Mutating a minibinder against a Dechloromonas DUF995 protein

The target is a DUF995 domain-containing protein from Dechloromonas, or possibly one domain of it: MRNNVLATISLLVVLGARADEAGTKVTGEELRKLVTGANVTHVNKFGSLRRWTNEPDGSLLAWSSNQKHGSATAAPRSAHGKWSINDEGKYCIEIDWKRDDEKWCAAIIKATDGNYYLSSVDPSRKIEFAK

The starting design is a helical minibinder of 67 residues: MEERRRRKEFYIELFYALVEKLIEIADDEELEYIDTIVSDIDSDDDPSEEDVKKHIRKLEELLEEIQ

A model of the two together, with the target as the first chain:
């Protein structure tokens, strides 16, 4: 048990995020198959939950919940929007929230842990695509 | 390159510090607005300095509205 077993276990746990930083950008047909029709879930670093479905026609209807911000009375909010894959091979969304539009494009990174991430491997950037 | 990178890092730090301040005093609608602003910046691993500054201005305007 001296160093090899303990070090290996610790390395996998501690350095898993570092190896995942070198993950592989999902591109081309693989990206298209991954995101089209997917039920998307993303939780940001402040605990805000976002959910939507990438409809095949490029539309979406999103819900958000800010339960992490401590509001017991916050109702889920919904908004229409659109999604696409741009010429740089990035997944893009626009969501027309009441006060302002949410707009971003991000590379989808597949990490060695099998999870997907927006732009780079980080726990707060995890995004799920479910069918 | 080093000076431009350091300046951008400063604005990103300021952006998140302002977010943390605002979420303590914002109501539910304001939290949703903050969430939109955060998502625009946080989803991009290399937002431009101009985009970060633009979003800081949105948060500053919100702070004025609350106060």
């Amino acid at each position: 048990m001296r160093n090899n077993v303990l070090a290996t276990i610790s390395l996998l746990v501690v350095l898993g995020a570092r190896a995942d930083e070198a993950g592989t950008k999902v591109t081309g047909e693989e990206l298209r198959k991954l995101v089209t029709g997917a039920n998307v879930t993303h939780v940001n670093k402040f605990g805000s939950l976002r959910r939507w479905t990438n409809e095949p026609d490029g539309s979406l209807l999103a819900w958000s919940s800010n339960q992490k911000h401590g509001s017991a009375t916050a109702a889920p909010r919904s908004a229409h929007g659109k999604w696409s894959i741009n010429d740089e091979g990035k997944y893009c969304i626009e969501i027309d929230w009441k006060r302002d539009d949410e707009k971003w494009c991000a590379a989808i990174i597949k990490a060695t842990d099998g999870n997907y991430y927006l732009s780079s491997v980080d726990p707060s950037r995890k995004i799920e695509f479910a069918k | 390159m080093e000076e431009r990178r350091r300046r951008k890092e400063f604005y990103i730090e300021l952006f998140y510090a302002l977010v943390e301040k605002l979420i303590e005093i914002a109501d539910d609608e304001e939290l949703e607005y903050i969430d939109t602003i955060v998502s625009d910046i946080d989803s991009d691993d290399d937002p431009s300095e101009e985009d970060v500054k633009k979003h800081i201005r949105k948060l500053e305007e919100l702070l004025e509205e609350i106060q």

The site lies mostly on the target's strands and loops. It includes aromatic residues (Phe46, Trp97, Trp104), arginines (Arg50, Arg77, Arg99) and an acidic run from Asp100 to Glu102. The binder lays its second helix across this surface, while its first helix meets target Lys45 and Phe46 and its third reaches target Arg99 and Asp100. Every structure and effect on binding here is a computed estimate, presumably a reasonable one, and none has been measured. Each round mutates the best design so far, the template, and is compared with it.

Round 1 is D35G, in the binder's second helix, where Asp35 hydrogen-bonds to target Asn44 and Ser48 and forms a salt bridge with Arg50. Predicted binding is much weaker, and the complex can no longer be modelled with confidence. Glycine offers the target no side chain and probably destabilizes the helix too.

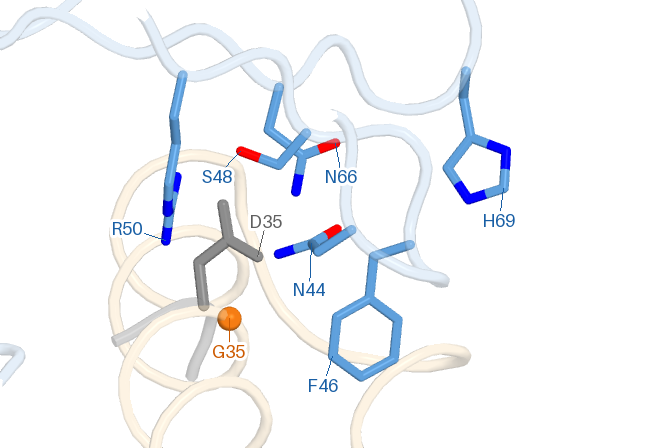
D35G near target Asn44, Phe46, Ser48 and Arg50, with the old side chain in gray, the new one in orange and target residues in blue. The close-ups each come from a single predicted structure, whose polar contacts are dashed; a bond that most other predictions lack is treated as absent in the text.

In round 2, T36A shortens the next binder residue, a threonine resting against target Trp97, Asp100 and Glu102. The mutation weakens predicted binding and leaves the binder's placement uncertain. Lost packing may matter in this template, though there is no reliable structure to check.

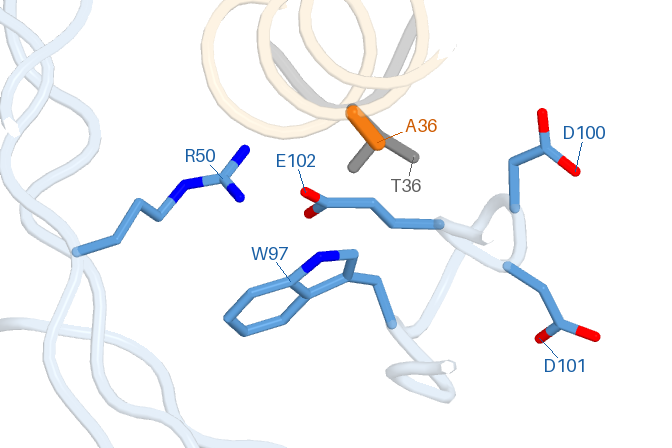
T36A with target Trp97, Asp100 and Glu102.

Round 3, S39F, replaces a small binder serine that touches target Glu102. Predicted binding is weaker, again without a trustworthy model of the complex. A rigid, nonpolar ring may fit poorly among the charged groups here.

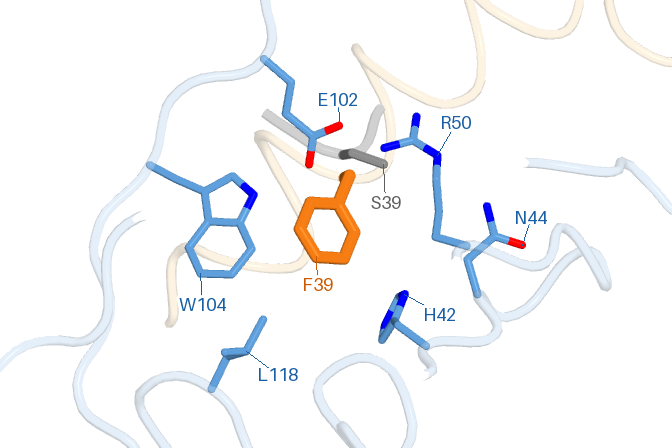
S39F among target Asn44, Arg50, Glu102 and Trp104.

Round 4 moves to the binder's third helix with L62K. Leu62 only grazes target Arg99. Predicted binding comes out far weaker, and no convincing arrangement emerges. So slight a contact hardly explains this; perhaps the leucine supports the binder's fold, or the lysine is repelled by Arg99.

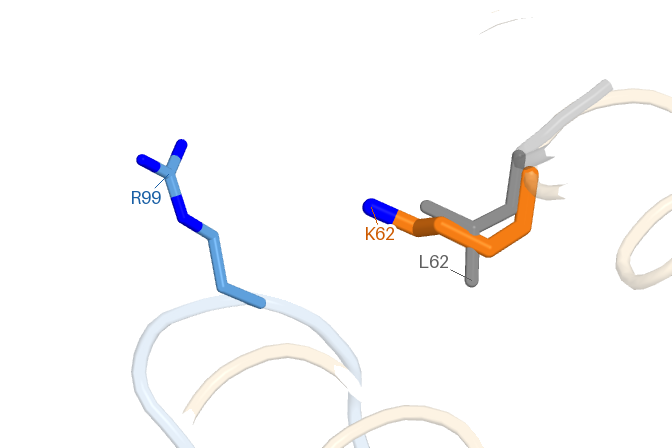
L62K and target Arg99.

On the same helix, round 5 tries K58R, at a lysine that forms a salt bridge with target Asp100. The result is weaker predicted binding and an ill-defined complex. Arginine keeps the charge, so its broader tip or different reach may be the trouble.

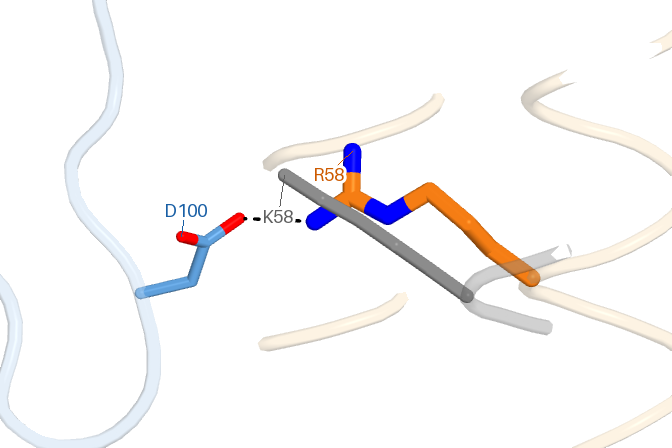
K58R and target Asp100.

Round 6 returns to binder Ser39, beside target Glu102, with S39E. Predicted binding is essentially unchanged, so the starting design remains the template. The glutamate hydrogen-bonds to target Asn44 and pairs with Arg50, but also sits close to the like charge of Glu102. Attraction and repulsion plausibly cancel.

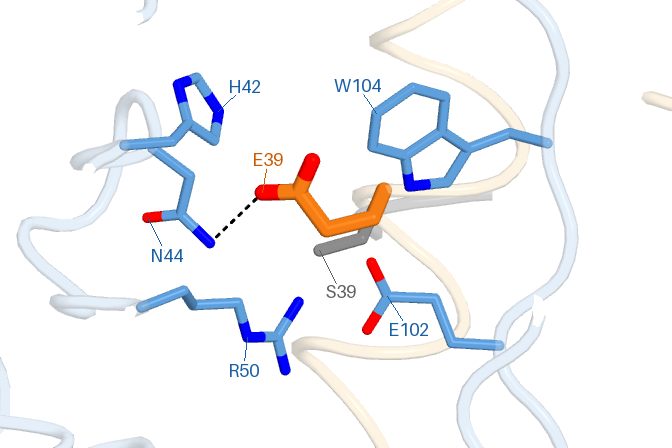
S39E with target Asn44, Arg50 and Glu102.

In round 7, D35F replaces the binder aspartate that engages target Asn44, Ser48 and Arg50. Predicted binding is much stronger, and this design becomes the template. The ring lies against target Phe46, Ser48 and Asn66, while binder Glu20 gains contact with Phe46 and binder Glu32 with Trp97. Covering the target's Phe46 with another aromatic ring seems to be worth more than the aspartate's polar bonds, particularly as binder Glu32 pairs with Arg50 in the new template.

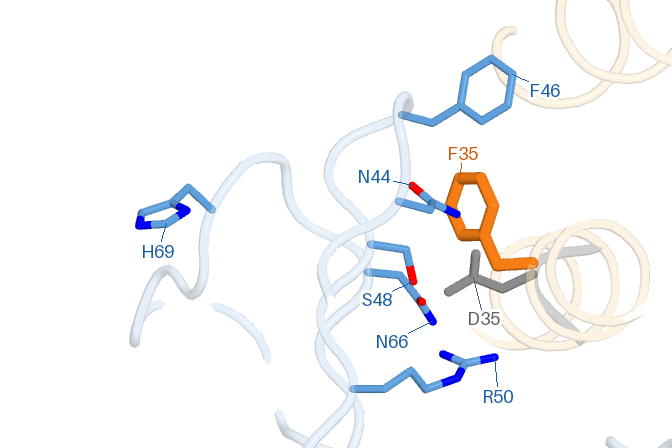
D35F with target Phe46, Ser48, Arg50 and Asn66.

Round 8 is E65Q, at a glutamate in the binder's third helix that forms a salt bridge with target Arg99. Predicted binding turns much weaker. Glutamine still hydrogen-bonds to the arginine and is nearly the same shape, which points to the negative charge as what counts.

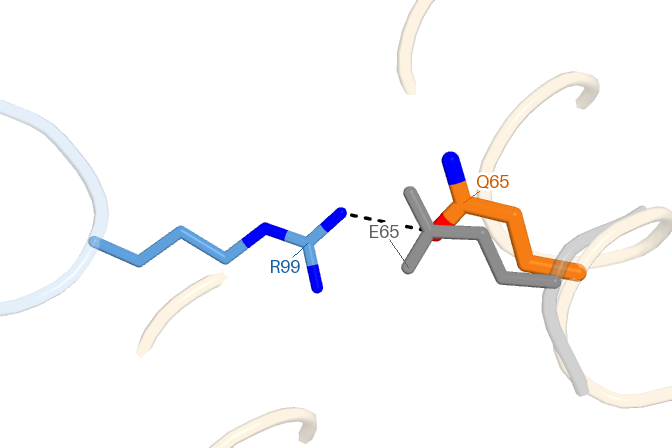
E65Q and target Arg99.

Round 9, F35L, exchanges the binder ring that touches target Phe46, Ser48 and Asn66 for an aliphatic side chain. The prediction is for far weaker binding. Leucine reaches the same residues, although binder Asp45 loses a hydrogen bond to target Ser120. Being hydrophobic is apparently not enough, and the broad, flat face of phenylalanine probably fits better.

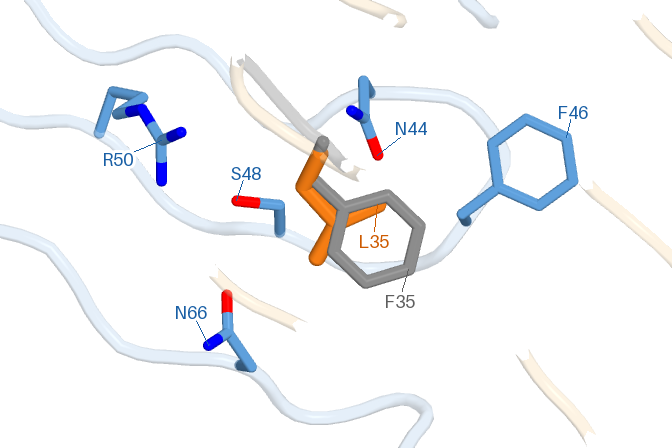
F35L with target Phe46, Ser48 and Asn66.

Round 10 reverses a charge with E29R, early in the binder's second helix, where Glu29 pairs with target Lys98. Predicted binding is far weaker. The arginine finds no lasting partner on the target, as might be expected of a positive group near Lys98 and Arg77.

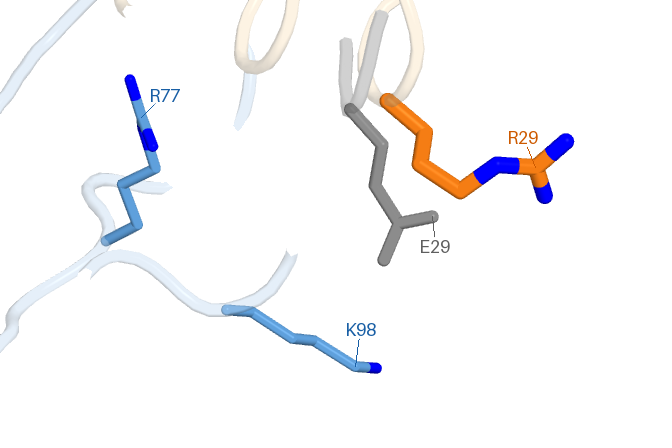
E29R near target Arg77 and Lys98.

In round 11, E32D shortens a well-connected binder residue. Glu32 forms a salt bridge with target Arg50, hydrogen-bonds to Ser64 and Asn66, and lies against Arg77 and Trp97. The mutation makes predicted binding much weaker. Aspartate keeps the polar partners and even adds a salt bridge to Arg77, but loses touch with Trp97. Farther along, binder Asp40 and Asp45 lose hydrogen bonds to the target, so the shorter side chain may make its bonds only by pulling the helix out of position.

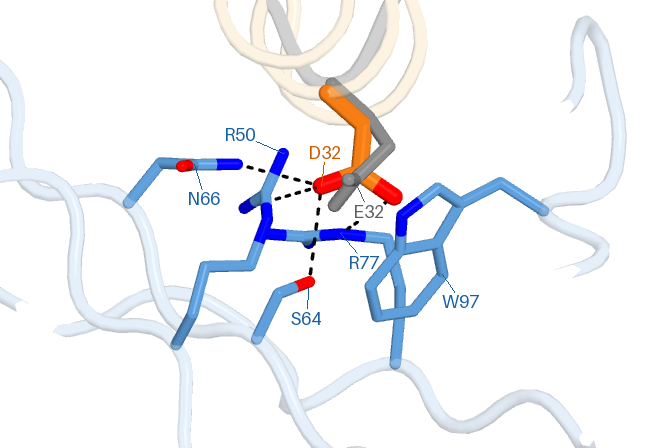
E32D with target Arg50, Ser64, Asn66, Arg77 and Trp97.

Round 12 is S43N, at the end of the binder's second helix. Ser43 touches target Trp104 and hydrogen-bonds through its backbone to Ser119. Predicted binding is stronger, and the mutation joins D35F in the template. Asparagine stays against Trp104, reaches Leu118 and hydrogen-bonds to target His42, which suggests that a slightly longer polar side chain fills this spot better. Other contacts shift too: the backbones of binder Phe35 and Asp42 bond to target Arg50 and Arg125 respectively, while binder Glu29 lets go of Lys98 and Glu32 of Trp97.

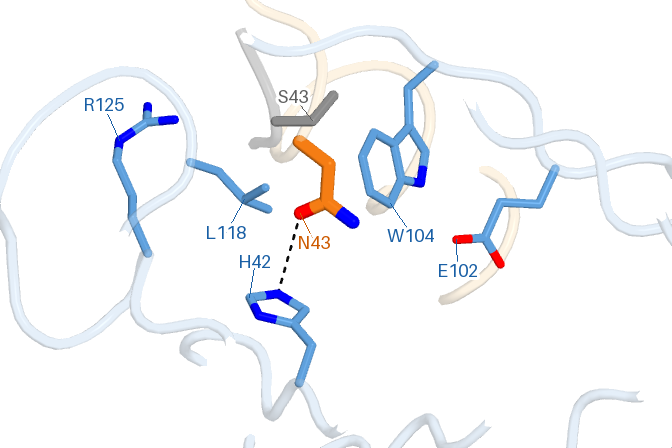
S43N with target His42, Trp104 and Leu118.

Round 13, F35A, removes the binder ring lying against target Phe46, Ser48 and Asn66. Much weaker binding is predicted. Alanine only brushes its surroundings, and binder Tyr16 also loses contact with Phe46. New hydrogen bonds from binder Asp28 and Glu32 evidently cannot make up for the missing aromatic surface.

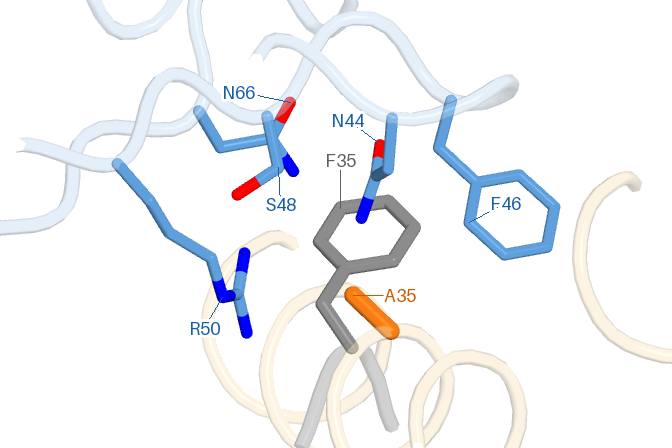
F35A with target Asn44, Phe46, Ser48 and Arg50.

Round 14 tests D42S, at a binder residue whose backbone hydrogen-bonds to target Arg125. Predicted binding stays about the same, and the template keeps its aspartate. Serine makes the same backbone bond, so the side chain probably contributes little.

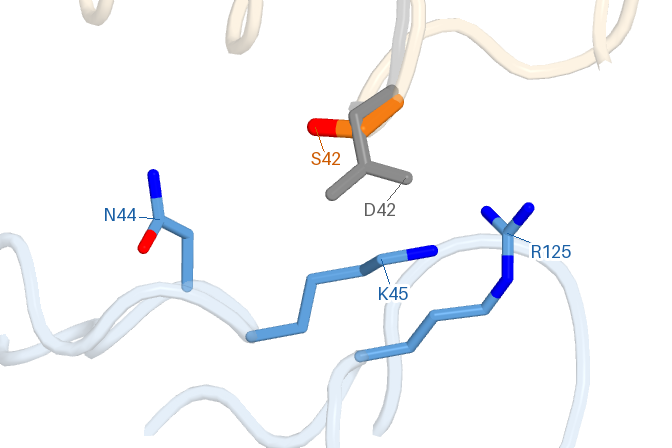
D42S near target Asn44, Lys45 and Arg125.

In round 15, Y33E replaces a tyrosine on the binder's second helix that rests against target Arg99 and Asp100. Predicted binding becomes far weaker. The glutamate gains a salt bridge to Arg99 but loses contact with Asp100, and binder Asp40 ends up near that same negative residue. The ring's coverage is likely worth more than an ion pair, especially one that brings more negative charge toward the target's acidic run.

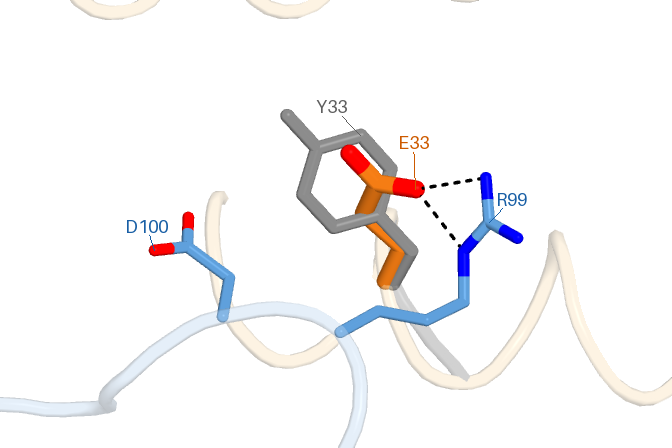
Y33E with target Arg99 and Asp100.

Round 16 is D40S, where binder Asp40 hydrogen-bonds to the backbone of target Lys103. Stronger binding is predicted, and the mutation is carried into the template. Serine keeps the backbone bond, and binder Thr36 gains contact with target Asp101, though binder Ser39 loses its hydrogen bond to Glu102. The likely benefit is that the Lys103 bond no longer requires a negative charge beside the acidic run.

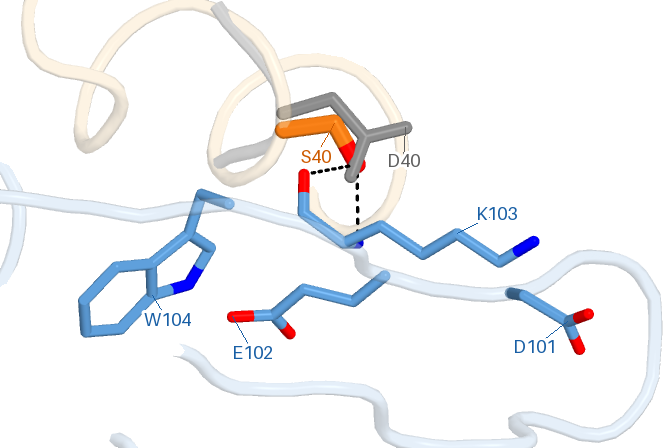
D40S with target Asp101, Glu102, Lys103 and Trp104.

Round 17 tries T36A on this template, in which binder Thr36 touches target Trp97, Asp100, Asp101 and Glu102. Predicted binding hardly changes, and the threonine stays. Alanine retains only the Trp97 contact, while binder Lys58 settles against target Asp100. The same mutation weakened predicted binding in round 2, so the intervening changes may have made the interface less dependent on this side chain.

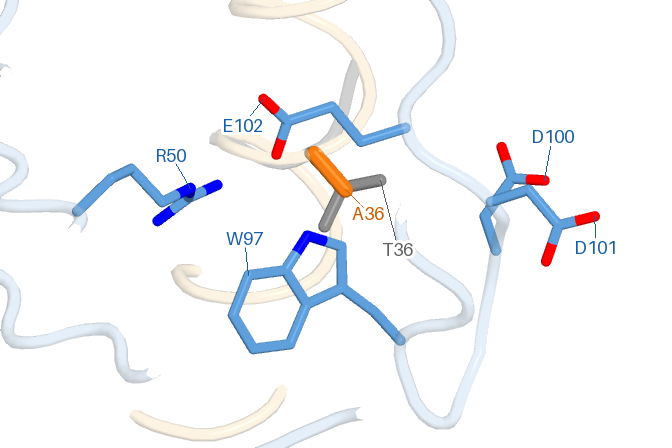
T36A with target Trp97, Asp100, Asp101 and Glu102.

The best design is the one from round 16, carrying D35F, S43N and D40S. Its interface is modelled with confidence, and its predicted binding is much stronger than that of the starting design.

The final sequence is: MEERRRRKEFYIELFYALVEKLIEIADDEELEYIFTIVSSIDNDDDPSEEDVKKHIRKLEELLEEIQ

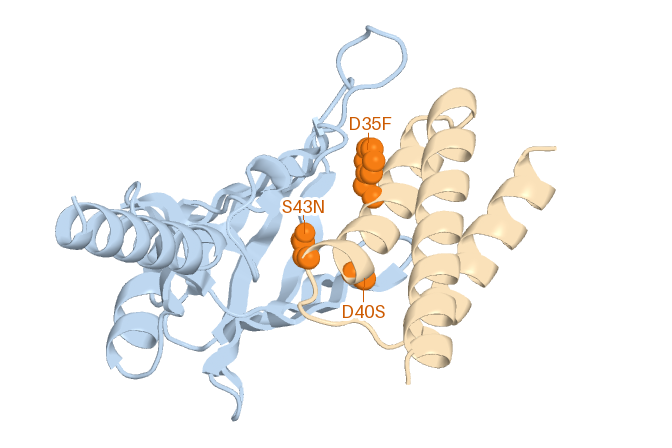
The whole final complex, with the target in pale blue, the binder in pale orange and the side chains that differ from the start as orange spheres.

For this target, the predictions favor a helix that presents an aromatic ring at binder position 35 to target Phe46, which binder Tyr16, Val19, Ile23 and Val38 also touch. Phenylalanine there does far better than aspartate, leucine or alanine, and glycine does poorly too. Tyrosine is favored over glutamate at binder position 33, against target Arg99 and Asp100.

Charge needs to match its surroundings. The predictions favor glutamates at binder positions 29, 32 and 65, facing the target's Arg77 or Lys98, Arg50 and Arg99 respectively, with the full glutamate length at 32. They favor a neutral serine at binder position 40, beside the target's acidic run, and asparagine at 43, reaching target His42, Trp104 and Leu118. Binder Lys58 and Leu62 are best kept, though each was tested only once, in the starting design. Binder position 42 accepts serine, 39 accepts glutamate, and 36 accepts alanine in the final template.

The things to avoid are phenylalanine at binder position 39, positive charge at 29 or 62, and loss of the charge at 65. A new salt bridge is not sufficient reason to keep a mutation, since those gained at binder positions 32, 33 and 39 bring no stronger predicted binding.